# Minibinder variants at a strand edge of an Lrp/AsnC family regulator

The edge of a β-strand offers backbone hydrogen bonds that almost any sequence could make, and that water can make too. A binder has to pair with it in one particular register while suiting the nonpolar, polar and charged side chains on either side. That was the problem posed by this site on an Lrp/AsnC family transcriptional regulator from Paracoccaceae.

Target sequence: MNCVFVQIRCKPGTAYRVADDITLREIHSELYSTSGDYDLLLKLYIPATEDVGKFINDNIMDIDGIERTLTTLTFKAF

Starting minibinder, 73 residues: SREVAGPVFEFPVPDDPTDADLEAALREARAKLREAAAEYPGVRVLILVVEVYRDAQGRPRIRATLYTYDPNQ

In silico complex, binder last:
Amino acid sequence: MNCVFVQIRCKPGTAYRVADDITLREIHSELYSTSGDYDLLLKLYIPATEDVGKFINDNIMDIDGIERTLTTLTFKAF
Amino acid sequence: SREVAGPVFEFPVPDDPTDADLEAALREARAKLREAAAEYPGVRVLILVVEVYRDAQGRPRIRATLYTYDPNQ
């Protein structure tokens, strides 16, 4: 399993609904409300063999209110 | 293709780097990826990959890759 962090930018006024929709999907380890250019920070574990872009697209991006995601992959390269 | 490898940036790391050297290089790599992401305003799914690895000479290096995903491909 690979740990990834997803920053989510939501349309104005939709962040709480988006957060509720993510919670109902039960796909996350942690979910936080954040300030700045992004509204939510989402921690996920994704199977190491899975395409991350496809996983995010298939599991998150059909939620109404999401404008953009930035996913950072974490690796132990040493 | 739905997954497209975008720009790749390589960053040298000093030989025998301190923790501060690595932190600075990683911060620069992330800043560069965020800058590159701004050039794709219509793309809703972006993946930022930052790897610390050793090259063929055993020297530490940082590779930063931006991937875009277009479900309509």

Structures and binding changes alike were computed, not measured, and reflect each variant's predicted interface. At the start, the binder's second strand ran alongside target T69 to L73. Each step made one or more replacements in the parent, meaning the best design up to that point.

## The middle of the paired strand

In step 1, the predicted outcome of V49->I was a loss of affinity. Binder V49, in the second strand, had rested against target L73 and F75. Isoleucine added only a methylene group, but the variant could not be placed reliably on the target, so no new contacts explained the loss. The starting design remained the parent.

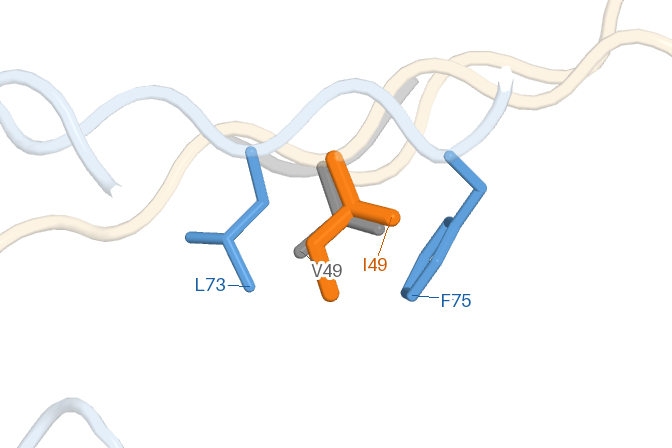
Binder V49->I beside target L73 and F75, with the old side chain gray, the new one orange and target residues blue. Each close-up shows one of several predicted models, with close polar atoms joined by dashes; a bond that most other predictions lack is treated as absent in the text.

Step 2 combined E3->L, A5->P and V50->S, which seemed to help predicted binding. In the binder's first strand, E3 had sat near the like charge of target D51, whereas L3 only grazed target D51 and G53. Position 5 had no stable contact before or after. In the second strand, V50 had brushed target F75, while S50 made backbone hydrogen bonds with target L73 and F75. Binder I47 also gained contact with target T71, and binder P71 left target N57.

Relief of charge repulsion and longer strand pairing were both plausible causes, but no replacement was tested alone. All three were carried forward in the new parent.

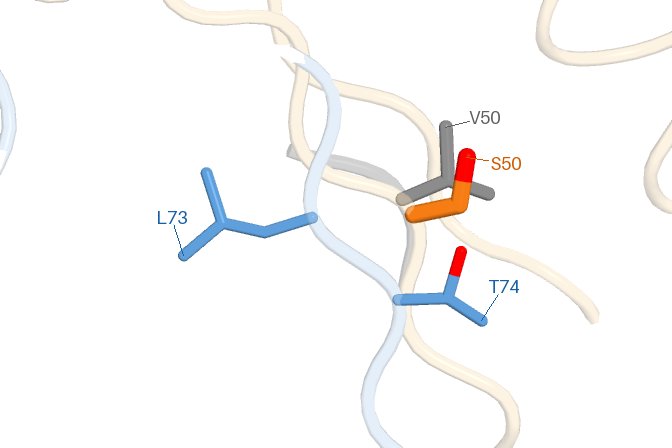
Binder V50->S with target L73 and T74.

With L46->H in step 3, modelled binding came out far weaker than the parent's. Binder L46 had paired its backbone with target T69 and T71 and laid its side chain against target R68 and L70. The histidine variant had no dependable placement. A polar ring may have been a poor substitute for leucine's fit over the paired strands.

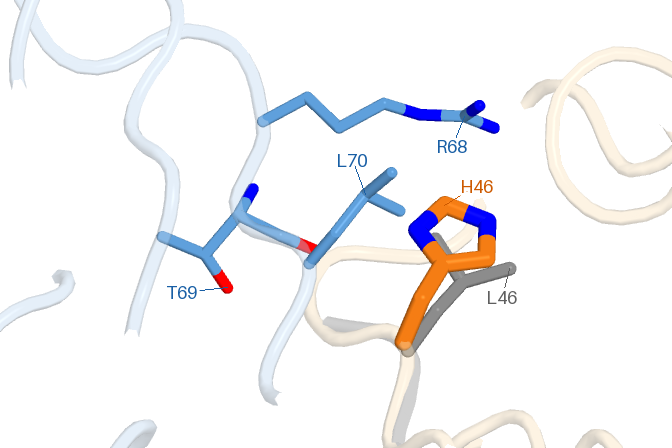
Binder L46->H laid onto the parent's pose, near target R68, T69 and L70.

With V49->I, E51->G and V52->P in place in step 4, predicted binding fell steeply, and no convincing complex emerged. In the parent, binder V49 had contacted target F75, which E51 only skimmed. Binder V52 had paired with the backbone of target F75 and A77 and leaned on K76 and F78. Proline lacks an amide hydrogen and glycine tends to loosen strands, so pairing may have suffered, though this step could not divide the blame.

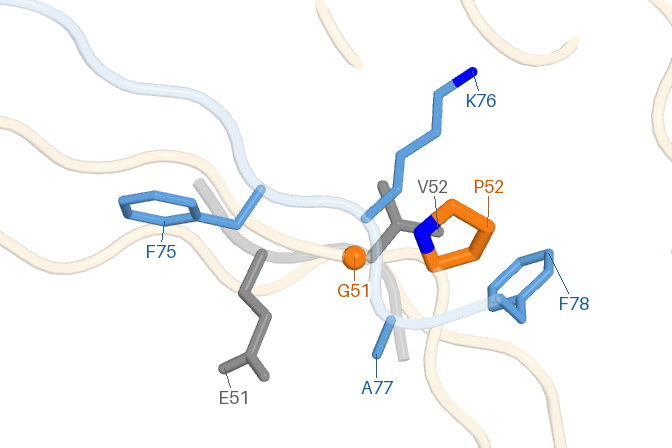
Binder V52->P and E51->G laid onto the parent's pose, with target F75, K76, A77 and F78.

## The target helix and the adjoining strand edge

Step 5, comprising E51->L, R54->E and Y69->T, was predicted to be highly detrimental to binding. Binder E51 and R54 had made only glancing contact with target F75 and F78, respectively. Binder Y69, in the third strand, had covered G53, K54 and N57 of the target helix. The variant's position was uncertain. Losing the aromatic ring was one possible cause, mixed here with changes in surface charge.

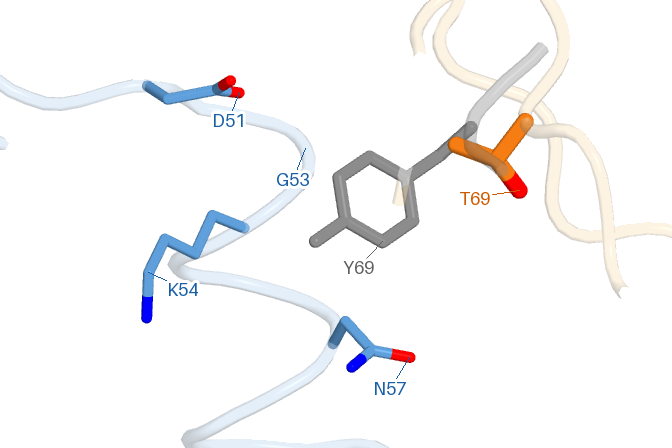
Binder Y69->T laid onto the parent's pose, facing target D51, G53, K54 and N57.

The step 6 variant carried L46->S, I47->Q and Y53->S, and its computed binding was much weaker than the parent's. The binder shifted. Q47 took over the backbone bonds to target T69 and T71 that L46 had made, abandoning the contacts of I47 with target V52 and G53. S46 moved against target M61 and hydrogen-bonded to T69, while binder R44 lost its bonds to target E67 and T69. S53 lost the tyrosine's faint contact with target A77. The strand had slipped by one residue, suggesting that the original side chains helped set its register.

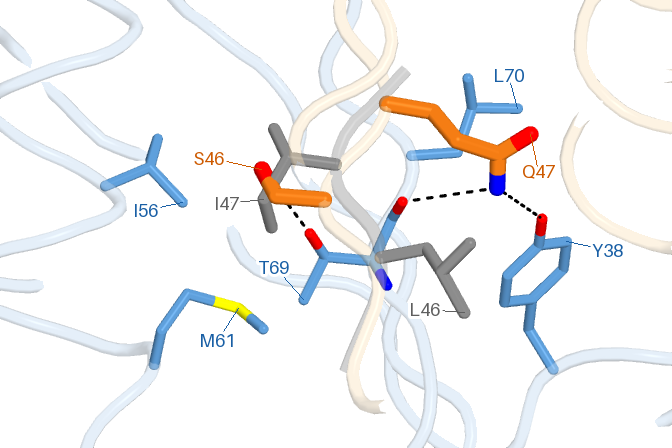
Binder I47->Q and L46->S, with the parent laid onto the new pose, among target Y38, I56, M61, T69 and L70.

For R2->D, A37->W and V45->L in step 7, the prediction was a large loss of affinity. Binder position 2 stayed out of steady contact. In the binder helix, W37 reached target R9, Y38 and R68, but without the backbone hydrogen bond that A37 had made to R68. L45 added target N57 to the valine's contacts with I56 and M61. Meanwhile, binder L46 lost target L70 and binder I47 lost target V52. The added bulk may have gained outlying contacts at the expense of central packing.

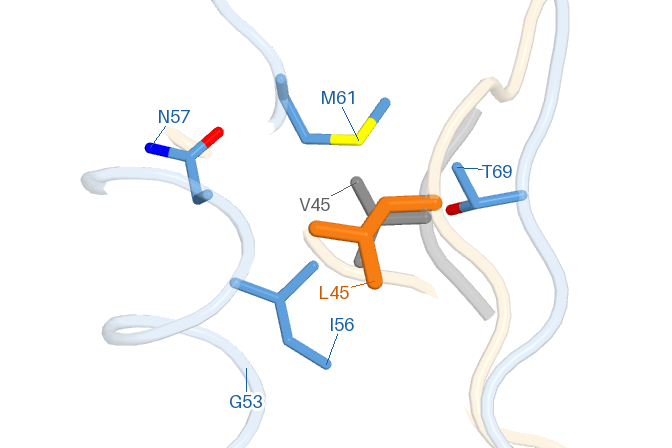
Binder V45->L among target G53, I56, N57, M61 and T69.

Step 8 tested Y69->T alone, and it seemed to hurt predicted binding badly. No trustworthy pose remained. A short, branched threonine probably could not span target G53, K54 and N57 as tyrosine had, since glycine leaves a flat patch of helix that suits a ring. This replacement was thus enough to produce a loss like that of step 5, although its companions there were not thereby cleared.

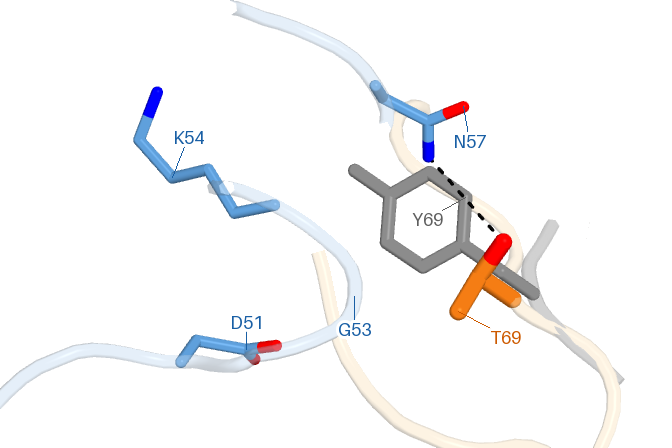
Binder Y69->T with target D51, G53, K54 and N57.

With L26->R, I47->M and S50->T in step 9, computed binding came out weaker than the parent's. Binder helix position 26 moved from target T74 to F75. M47 left target V52 and G53 for R68, T69 and L70, and assumed the backbone pairing with T69 and T71. T50 merely grazed target L73, without the serine's backbone bonds, and binder R44 again lost its bonds to target E67 and T69. Both variants that replaced I47 had slipped in register, hinting that isoleucine held the alignment, though neither isolated it.

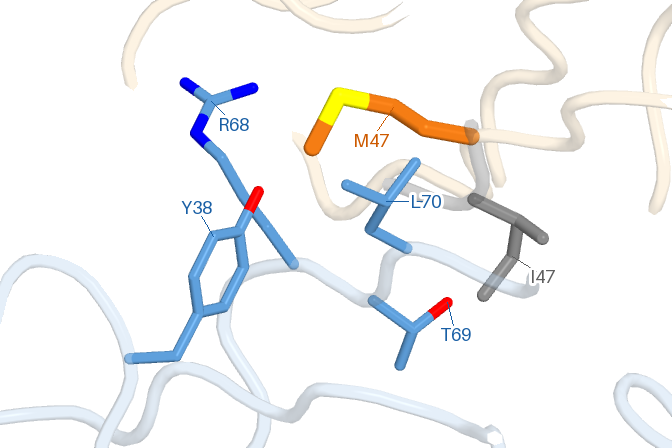
Binder I47->M, with the parent laid onto the new pose, near target Y38, R68, T69 and L70.

## The target's tail and the surroundings of its R68

With E51->G alone in step 10, modelled binding dropped sharply, and the complex could not be predicted with confidence. Binder E51 had scarcely reached target F75, so contacts did not explain the result. Glycine's flexibility may have destabilized the binder strand, here and in step 4.

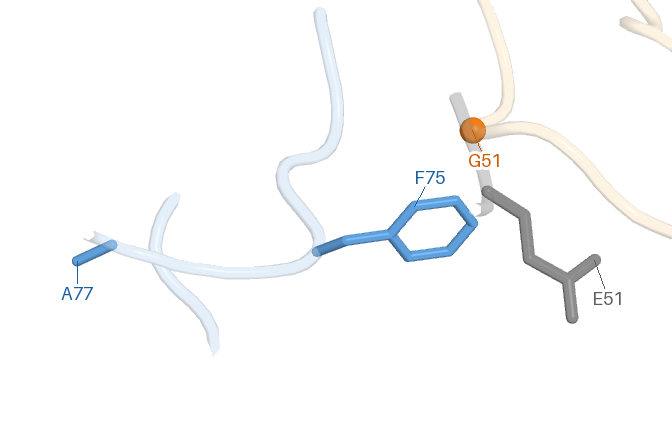
Binder E51->G near target F75 and A77.

V52->Y, in step 11, was expected to be detrimental to binding relative to the parent. The binder's tyrosine kept the valine's backbone bonds to target F75 and A77 and its contacts with K76 and F78. Farther away, binder L46 lost target L70, and binder R44 traded the backbone of target E67 for that of M61. Binder I47 and E51 gained contact with target L73 and A77, respectively. These mixed changes offered no clear explanation.

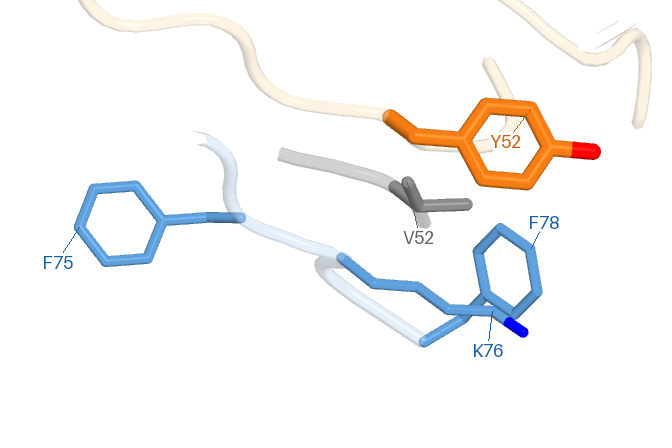
Binder V52->Y against target F75, K76 and F78.

Step 12 assessed A37->V, P41->I and P60->G, and predicted binding was far below the parent's. Binder V37 kept the backbone bond to target R68 and added packing there, while loop position 41 still only brushed that arginine. G60, in the third strand, lost the proline's contact with target F78. Binder I47 lost target T71, although new polar contacts included a salt bridge from binder R34 to target D37. Removing two prolines may have made the binder less rigid, but the effects were not separated.

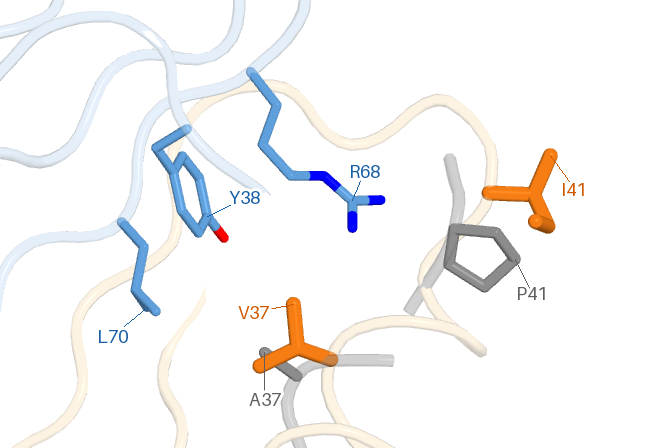
Binder A37->V and P41->I with target Y38, R68 and L70.

For L46->M in step 13, the computed outcome was a large loss of affinity, with no credible pose. Methionine preserved the nonpolar character of this binder position, so hydrophobicity alone appeared insufficient. Leucine's branched shape probably fitted target R68 and L70 better than a flexible, unbranched chain.

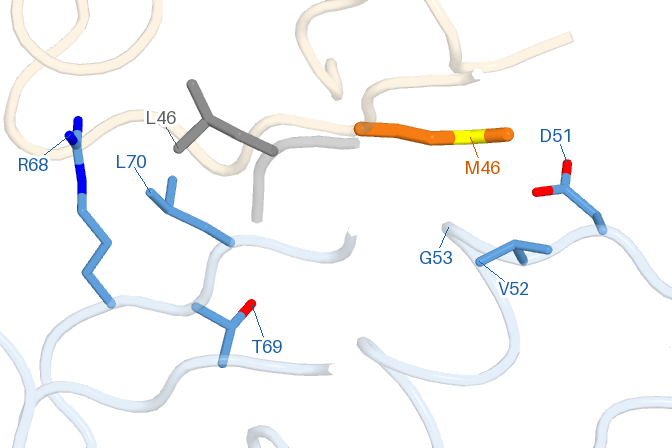
Binder L46->M laid onto the parent's pose, with target D51 to G53 and R68 to L70.

L46->K, in step 14, seemed to damage predicted binding severely and left the binder's placement unresolved. In the parent's arrangement, lysine would have brought a positive charge near target R68. Repulsion could have contributed, but the loss of leucine's shape better accounted for histidine, methionine and lysine together.

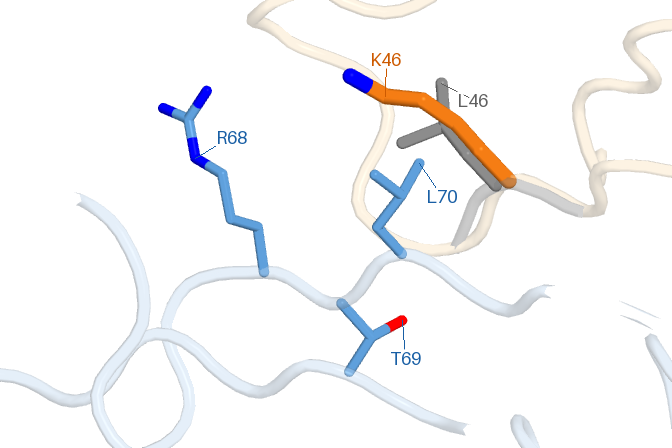
Binder L46->K beside target R68, T69 and L70.

## The target's L73 and F75 patch and the binder's R44 loop

With V49->L in step 15, binding came out weaker than the parent's in the prediction. Binder V49 had contacted target F75, whereas leucine reached both L73 and F75, and binder I47 also gained target L73. The added contacts did not explain the decline. Leucine's lower preference for strands was one possibility.

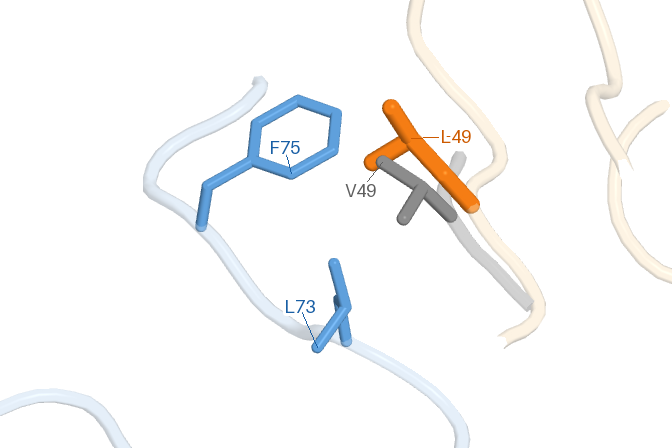
Binder V49->L with target L73 and F75.

With R2->Q, Y40->Q and R44->H in place in step 16, computed binding fell a long way, and no reliable arrangement was found. Binder R2 had lacked a steady partner, and Y40 had bonded to target R68 through its own backbone. Binder R44 had lain along target M61 and hydrogen-bonded to T69 and to the backbone of I66 and E67. Histidine probably lacked arginine's reach, although the other replacements may have contributed.

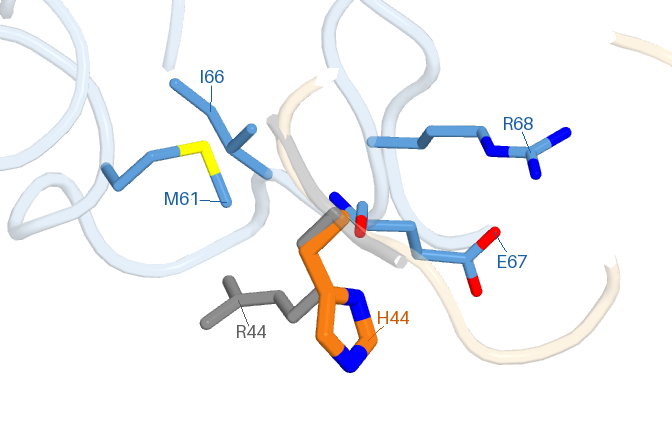
Binder R44->H near target M61, I66, E67 and R68.

Step 17 applied V49->I to the parent from step 2, and it was predicted to benefit binding. Binder position 49 exchanged contact with target F75 for L73. The binder helix engaged further, with L22 and L26 meeting target F75 and R30 meeting target F5, although binder S50 lost its backbone bond to target L73.

The same replacement had lowered predicted binding in step 1, so its value apparently depended on one or more of the step 2 replacements. In that setting, isoleucine may have kept valine's strand preference while helping the helix settle onto the target. This variant became the parent.

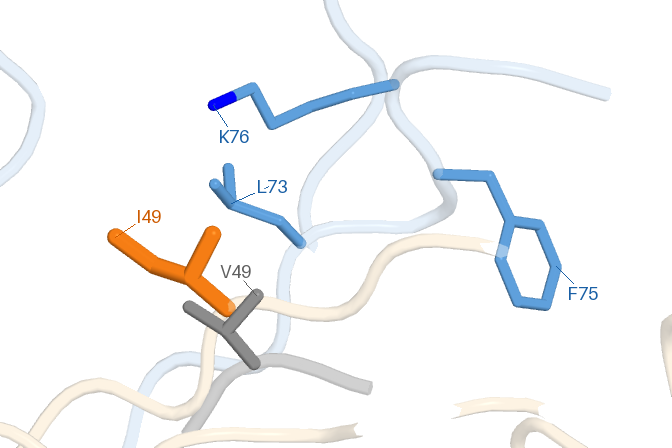
Binder V49->I with target L73, F75 and K76.

The step 18 variant carried L33->W, R44->I and V52->L, and its modelled binding was much weaker than the new parent's. Binder L33 had rested on target L70 and T71, and binder V52 on target F78, while R44 had kept its hydrogen bonds to target I66, E67 and T69. No firm pose emerged. Tryptophan may have crowded the interface, and isoleucine could not donate side-chain hydrogen bonds, but the cause was not isolated.

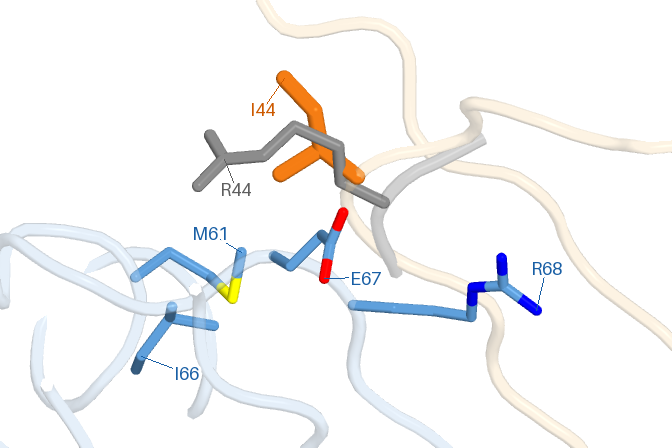
Binder R44->I near target M61, I66, E67 and R68.

## The interface as a whole

The best design came from step 17 and carried E3->L, A5->P, V49->I and V50->S. Its predicted binding was far better than that of the start, with moderate confidence in the modelled interface.

Final sequence: SRLVPGPVFEFPVPDDPTDADLEAALREARAKLREAAAEYPGVRVLILISEVYRDAQGRPRIRATLYTYDPNQ

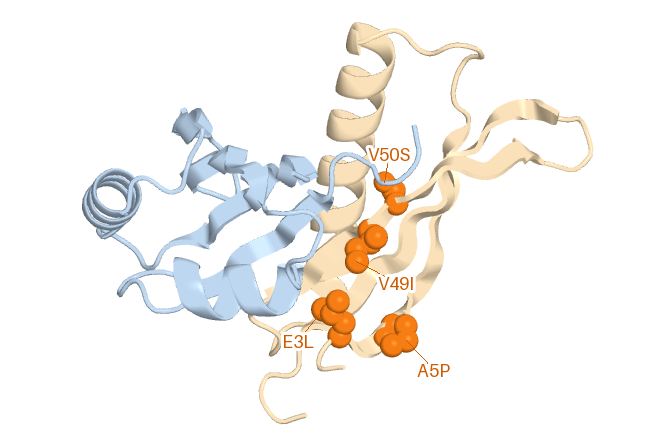
The whole final complex, with the target pale blue, the binder pale orange and side chains that differ from the start as orange spheres.

The predictions favored a binder strand paired with target T69, T71 and L73 through the backbone of binder R44, L46 and L48. They favored leucine in particular at binder position 46, against target L70, and tyrosine over threonine at 69, against the target helix. Evidence from combined replacements also supported arginine at 44, reaching the backbone of target I66 and E67, and isoleucine at 47, against target V52 and T71. Isoleucine at 49 was preferred only in the design that already had L3, P5 and S50.

Around that strand, nonpolar binder residues L22, A25, L26 and I62 surrounded target F75, and binder L22 and V52 met target F78. Binder R30, L33 and R34 lay across the target sheet. These contacts described the final model, but most were never tested singly.

The predictions disfavored glycine at binder position 51, leucine at 49, tyrosine at 52, and even a conservative methionine at 46. They also went against combinations that shifted the strand register or enlarged binder position 37. Added contacts were a poor guide on their own, especially when packing at binder L46 or I47 was lost in exchange.